The target is glyoxalase.

Target sequence: MSTDGIQGFCVETRNYGATAAFWRSFGFRAVLETDHGSGQWQHPAGGPYVFIVERHDGDPRTYPVLGVPDAAAFSPAREPDFAQPFTPQHWGVTQAFVRDPDGRYVSLEAPLPEGAGAGHGGHGGPSGASAHQGSGHHA

Starting nanobody sequence: QLQLVESGGGLVQAGGSLRLSCTASGSTDTMGWFRQGPGKEREFVAVIIGLDGKTYYVDSVKGRFTISRDNAKNTLYLQMNSLKSEDTAVYYCAATKLPRDPDLYWGKGTRVTVSS

Predicted complex (target, then binder):
Amino acid sequence: MSTDGIQGFCVETRNYGATAAFWRSFGFRAVLETDHGSGQWQHPAGGPYVFIVERHDGDPRTYPVLGVPDAAAFSPAREPDFAQPFTPQHWGVTQAFVRDPDGRYVSLEAPLPEGAGAGHGGHGGPSGASAHQGSGHHA
Amino acid sequence: QLQLVESGGGLVQAGGSLRLSCTASGSTDTMGWFRQGPGKEREFVAVIIGLDGKTYYVDSVKGRFTISRDNAKNTLYLQMNSLKSEDTAVYYCAATKLPRDPDLYWGKGTRVTVSS
């Protein structure tokens, strides 16, 4: 059991407003925006989300976000090159980063295991409802 | 480039306490502690998220370890109480500069040895 496929893409940018306007011009709509230059955008026709995040260091990157049903049971056919191990995040998931053979990042997001994120408040990523996009909610 | 410097490791008897520190050379968003025991993979220990202070722990340290942060000193702490032999490891500070940042910075580690 490996992944649930592409849930979305993270899109780094030097200018959140300009990049958001670009995605809006192709029909995407914000489902969540923060006050510090990030937001989740989805197209009404469906499909994976776009999460835009402002970043001024280095060249901006784009990387896919894959769903993982259970981080503890994650067993891909080949051992990945982990850039970051699975680590709890405030938007209700545990997230890892791996590198592809060319060094490109791929994000892995799984629901938080029981006990790891219990009771730590209501700040999550965009969603609360289902395991998906840069959030998973319970607190 | 962000630099992270740990301190506070050492030899301690089981049941004892230690406080680890990690000073960052610049601004950070999320900071945490990981550890690598003898013959084991590096594992997550604790994380404190940005400035809102939410914390998460691996189950094996809940109630014994407390992560905290002093923003004025740009320093992360790990208070480790009721230490057990299985807590023996090299402890690493890790940080990101930005939310959801794939660029993770690591310190060189500080060794904790818990003797029975």

All structures and binding outcomes here are computed predictions, not measurements.

Binder Pro102 rests against target Arg61, Tyr63, Phe97 and Tyr105, and its backbone hydrogen-bonds to Gln84. Which way does Pro102→Asn shift affinity?

Prediction: Downward; affinity likely drops, and the starting design remains the baseline. No reliable bound structure emerges. Polar asparagine probably suits this largely aromatic patch less well than proline's rigid, nonpolar ring.

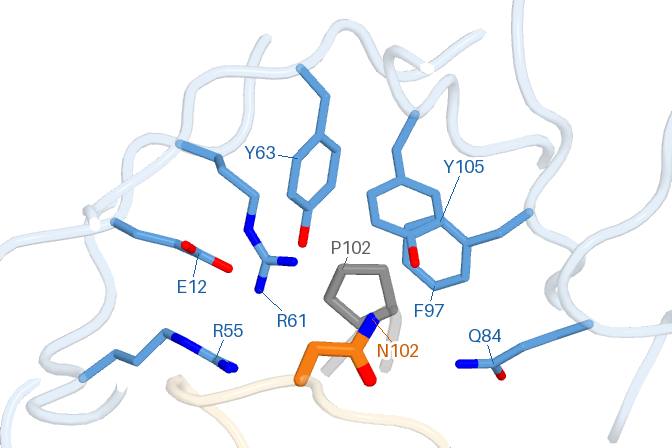
Pro102→Asn overlaid on the baseline pose, with the old side chain gray, the new one orange, and target residues including Tyr63, Phe97 and Tyr105 blue. Only one of the repeated predictions is pictured each time, with dashes for its possible hydrogen bonds; the text goes by what most predictions agree on, which may be fewer bonds.

Binder Asp52 has no consistent target contact. Is the Asp52→Gly design a stronger binder than the baseline, or a weaker one?

Prediction: A weaker one, with an uncertain placement. Contacts do not explain this, though glycine may make the binder's loop too flexible.

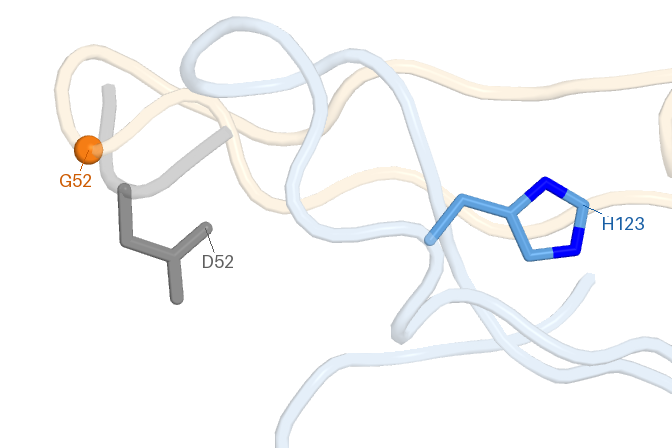
Asp52→Gly, shown with target His123.

Binder Thr96 only grazes target Gln84. Is it true that Thr96→Lys would impair recognition?

Prediction: Not true; recognition is expected to improve greatly, and this design becomes the baseline. Lys96 hydrogen-bonds to target Gln84 as the binder repositions, while binder Asp101 loses its backbone bond to that residue. Lysine's length probably lets it reach a partner that threonine hardly can.

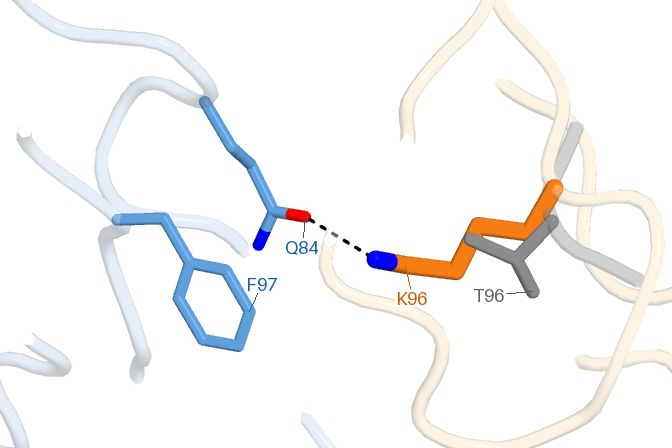
Thr96→Lys, shown with target Gln84 and Phe97.

Binder Asp52 now brushes target His90 and His120, while binder Leu104 lies against target Gln84. In which direction do Asp52→Glu and Leu104→Met together move affinity?

Prediction: Upward; affinity likely rises, and both are kept. Glu52 has no lasting contact, Met104 stays against target Gln84, and a shifted pose brings binder Ile49 onto target Gln89. Flexible methionine may fit better, but neither substitution can be credited alone.

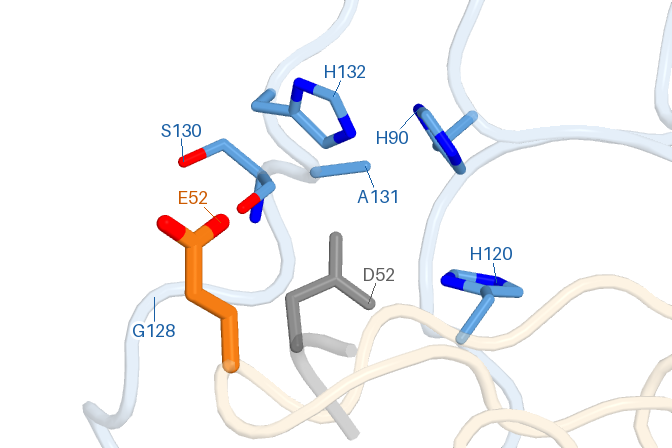
Asp52→Glu, shown with target residues including His90 and His120.

Binder Ile49 leans on target Gln89, which binder Pro99 only skims. Do Ile49→Asn and Pro99→Trp make a stronger binder or a weaker one?

Prediction: A weaker one, so the baseline stands. Asn49 meets target His90, Trp99 meets target His90, Trp91 and Ala139, and binder Thr55 bonds to the backbone of target Gly119. The added contacts come with a changed pose that may fit less well overall.

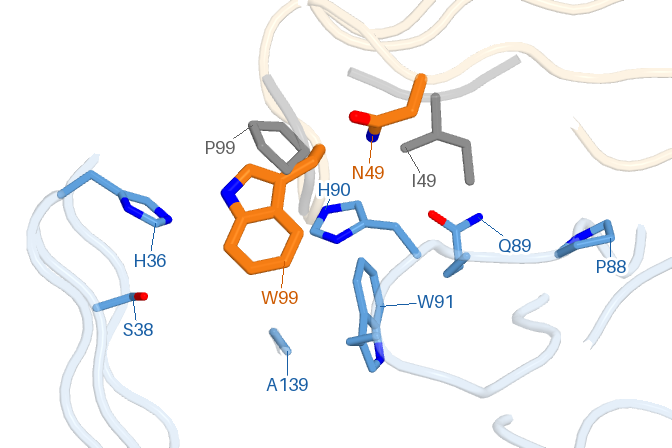
Ile49→Asn and Pro99→Trp, shown with target Gln89, His90, Trp91 and Ala139.

Binder Glu52 lacks a regular partner, and binder Lys54 just reaches target Gln133. Is it true that Glu52→Gly with Lys54→Arg would impair recognition?

Prediction: True; modelled recognition suffers severely, and no dependable pose is found. This echoes the earlier loss with glycine at position 52, although Arg54 may contribute.

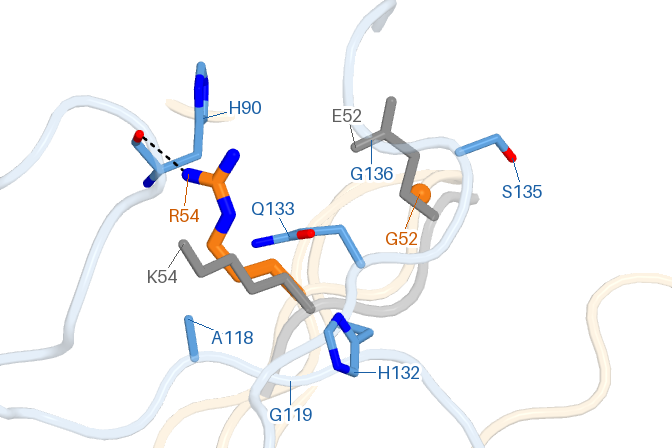
Glu52→Gly and Lys54→Arg, shown with target residues including His90 and Gln133.

Binder Ile49 sits against target Gln89. Which way does Ile49→Ser move affinity?

Prediction: Neither way; affinity is likely about unchanged, and the baseline keeps isoleucine. Ser49 holds no steady contact. As the pose moves, binder Phe44 leaves target Thr87 and binder Arg100 loses its backbone bond to target Tyr63. Isoleucine's bulk appears dispensable here.

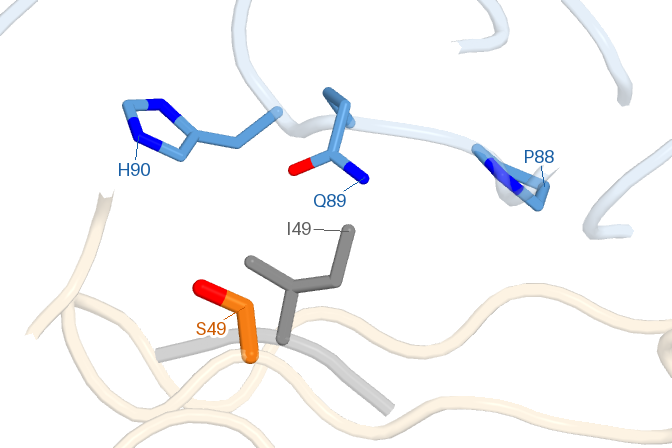
Ile49→Ser, shown with target Pro88, Gln89 and His90.

Binder Asp101 forms salt bridges with target Arg55 and Arg61 but lies near the target's negatively charged Glu12. Does Asp101→Tyr give a stronger or a weaker binder?

Prediction: A weaker one. Tyr101 presses against target Val53 and Arg55 and hydrogen-bonds to the Glu54 backbone. Binder Val47 loses contact with target Thr87, and binder Asp103 loses its bond to target Tyr105. The large ring probably disturbs its neighbours while giving too little in return for the salt bridges.

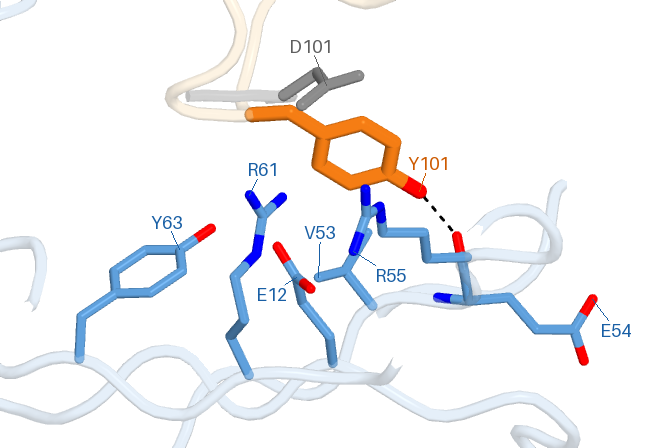
Asp101→Tyr, shown with target Glu12, Val53, Glu54, Arg55 and Arg61.

Binder Asp101 thus remains beside target Arg55, Arg61 and Glu12. Is it true that Asp101→Thr would impair recognition?

Prediction: Not true; recognition is expected to improve, and Thr101 joins the baseline. It touches these residues only lightly. Binder Lys96 settles against target Gln84, though binder Asp103 now lies near target Glu12, and contacts with target Thr87 and a backbone bond to Tyr63 are lost. A small neutral residue may relieve repulsion at position 101 without tyrosine's crowding.

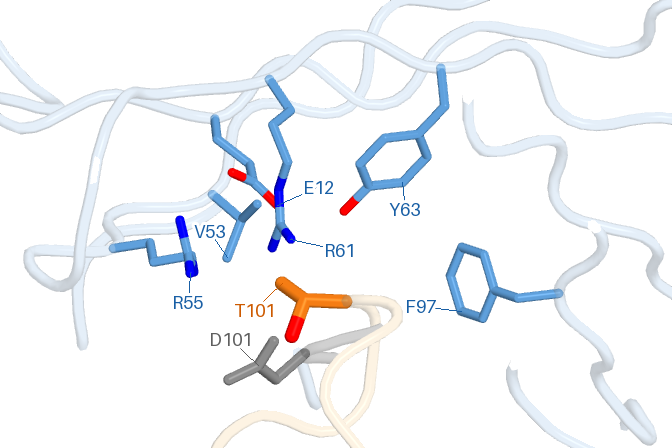
Asp101→Thr, shown with target Glu12, Val53, Arg55 and Arg61.

Binder Ile49 contacts target Gln89 and His90, while binder Gly50 has no stable partner. In which direction do Ile49→Gly and Gly50→Gln shift affinity?

Prediction: Downward; affinity likely falls. Gly49 scarcely reaches target His90, although in the altered pose binder Asp29 and Thr30 hydrogen-bond to target His90 and Gln89, respectively. Moving the glycine may change the backbone's preferred shape, but the two effects cannot be separated.

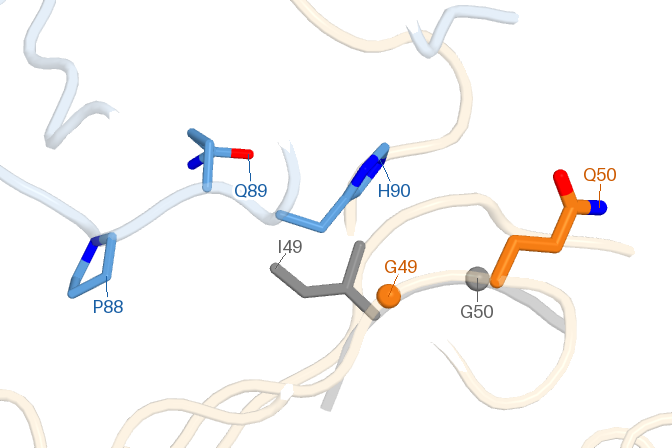
Ile49→Gly and Gly50→Gln, shown with target Pro88, Gln89 and His90.

Binder Lys96 lies along target Gln84 and bonds to it, while binder Thr101 grazes target Glu12, Arg55 and their neighbours. Is a design with Lys96→Gly and Thr101→Asp stronger or weaker?

Prediction: Much weaker, with no trustworthy pose. The pair undoes two favorable substitutions, probably removing the bond to target Gln84 and restoring repulsion from Glu12.

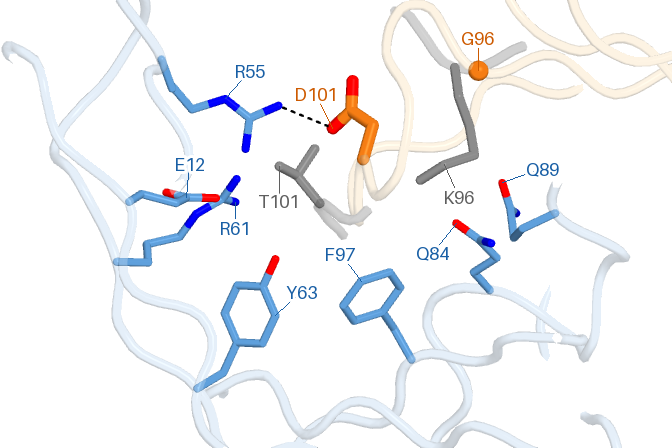
Lys96→Gly and Thr101→Asp, shown with target Glu12, Arg55, Arg61 and Gln84.

Binder Arg100 rests on target Phe51 and Trp91, and binder Asp103 forms salt bridges with target Arg55 and Arg61 near Glu12. Is it true that Arg100→Gln with Asp103→Tyr would impair recognition?

Prediction: True; computed recognition falls sharply. Gln100 retains only target Trp91. Tyr103 hydrogen-bonds to target Glu12 and Arg61 and also contacts Arg55 and Tyr105, but the pose moves and binder Lys96 and Pro102 lose some packing. The missing salt bridges and reduced aromatic contact at position 100 may both matter.

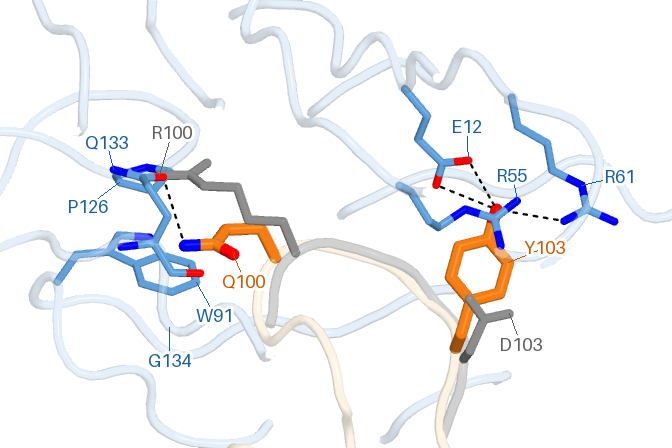
Arg100→Gln and Asp103→Tyr, shown with target Glu12, Arg55, Arg61 and Trp91.

Binder Lys96 holds target Gln84 through packing and a hydrogen bond. Which way does Lys96→Thr alone shift affinity?

Prediction: Downward; affinity likely drops steeply. The binder repositions, and Thr96 hardly reaches target Gln84. This reversal supports the idea that position 96 needs a long hydrogen-bond donor.

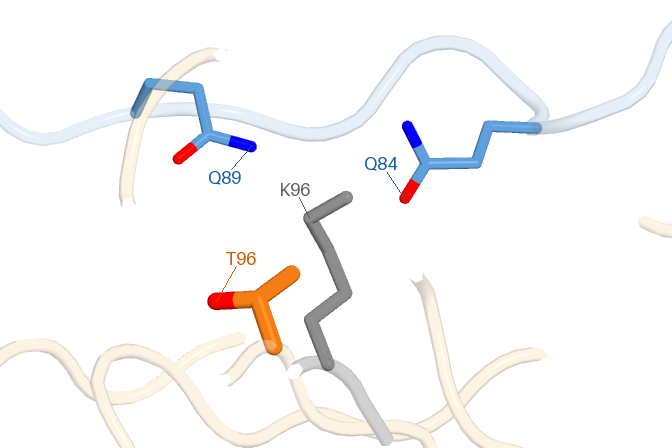
Lys96→Thr, shown with target Gln84 and Gln89.

Binder Asp103 pairs with target Arg55 and Arg61 while sitting near the like charge of Glu12. Does Asp103→Leu make a stronger binder or a weaker one?

Prediction: A far weaker one, with no reliable placement. Leucine cannot form salt bridges, and their loss probably outweighs any relief from repulsion.

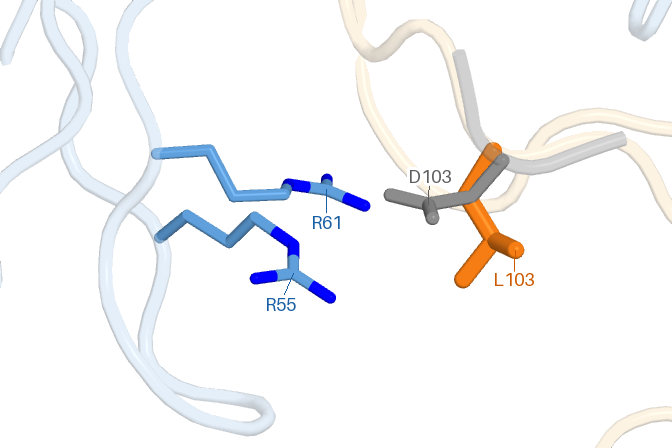
Asp103→Leu overlaid on the baseline pose, with target Arg55 and Arg61.

Binder Pro102 nestles among target Arg61, Tyr63, Phe97 and Tyr105. Is it true that Pro102→Gly would impair recognition?

Prediction: True; a large loss is expected. Gly102 makes only glancing contact with the patch. Binder Lys97 gains a salt bridge to target Asp57 and binder Arg100 a backbone bond to target Tyr63, but these apparently cannot replace proline's packing and rigidity.

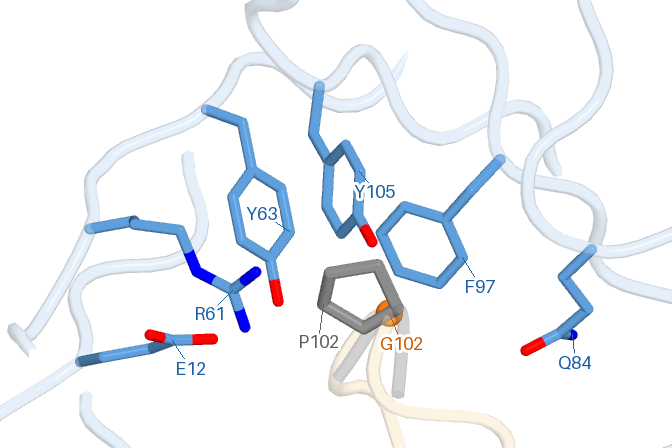
Pro102→Gly, shown with target Arg61, Tyr63, Phe97 and Tyr105.

Binder Asp29 makes no persistent target contact. In which direction does Asp29→Leu move affinity?

Prediction: Downward; affinity likely drops. The pose changes, but Leu29 also finds no regular partner, so direct contacts leave the loss unexplained.

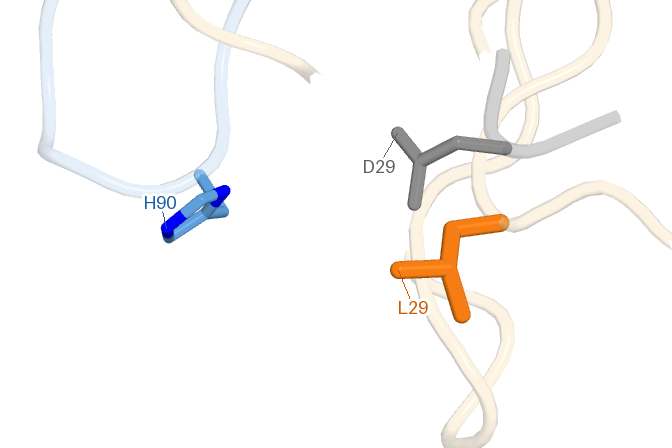
Asp29→Leu, shown with target His90.

Binder Ile49 lies against target Gln89 and His90, and binder Glu52 has no settled contact. Do Ile49→Thr and Glu52→Gln give a stronger or a weaker binder?

Prediction: A stronger one, and both enter the baseline. Thr49 preserves the packing and adds a hydrogen bond to target Gln89, while Gln52 remains unengaged. Binder Thr30 also bonds to target Gln89, binder Lys97 pairs with target Asp57, and the backbone of binder Pro99 bonds to target Gln95. Threonine's branched, polar side chain plausibly suits this site, though Gln52 may share the credit.

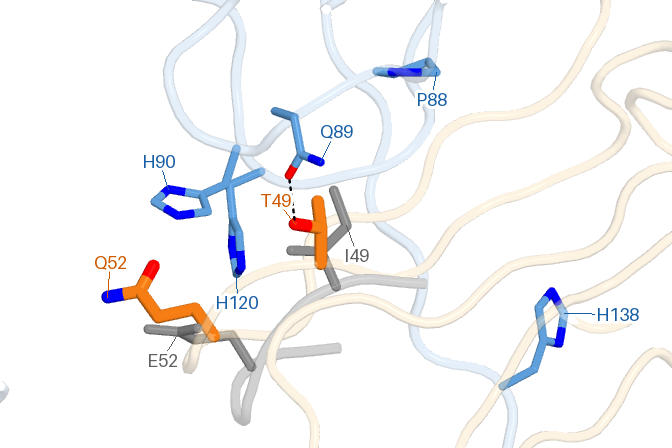
Ile49→Thr and Glu52→Gln, shown with target Pro88, Gln89, His90 and His120.

Binder Asp103 still bridges target Arg55 and Arg61, close to Glu12. Is it true that Asp103→Lys would impair recognition?

Prediction: True; recognition is expected to deteriorate badly, and no convincing pose emerges. Repulsion from the target's arginines probably overwhelms any attraction to its Glu12.

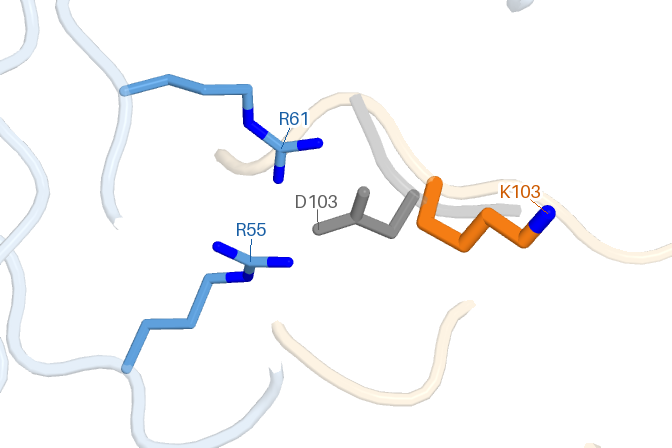
Asp103→Lys, shown with target Arg55 and Arg61.

The best design carries Ile49→Thr, Asp52→Gln, Thr96→Lys, Asp101→Thr and Leu104→Met, and is predicted to bind far better than the start.

Final sequence: QLQLVESGGGLVQAGGSLRLSCTASGSTDTMGWFRQGPGKEREFVAVITGLQGKTYYVDSVKGRFTISRDNAKNTLYLQMNSLKSEDTAVYYCAAKKLPRTPDMYWGKGTRVTVSS

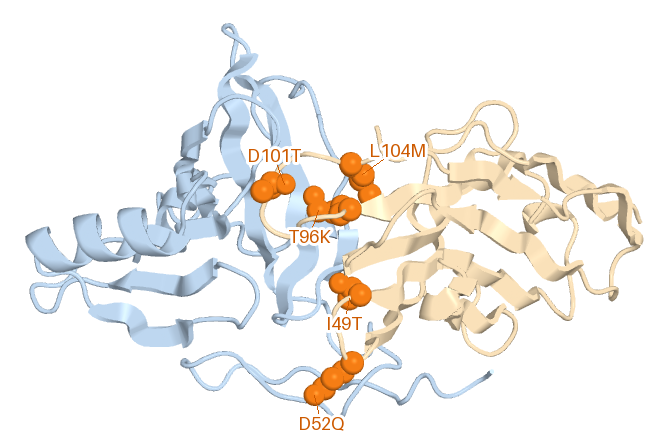
The final complex, with the target pale blue, the binder pale orange, and side chains that differ from the start as orange spheres.

The predictions favor an interface built around binder positions 96 to 104. Position 96 needs a long donor, lysine, to reach target Gln84. Position 102 needs proline against target Tyr63, Phe97 and Tyr105, and position 103 needs aspartate's negative charge for target Arg55 and Arg61. At position 101, near target Glu12, small neutral threonine is preferred. With less certainty, since they change only in pairs, the predictions also favor binder Arg100 against target Phe51 and Trp91, binder Thr49 beside target Gln89, and binder Gln52 and Met104.

They disfavor glycine at binder positions 52 and 102, asparagine at 102, a short residue at 96, tyrosine at 101, a hydrophobic or positive residue at 103, and leucine at 29. Extra contacts from bulky aromatic side chains bring no predicted gain in any design that adds them.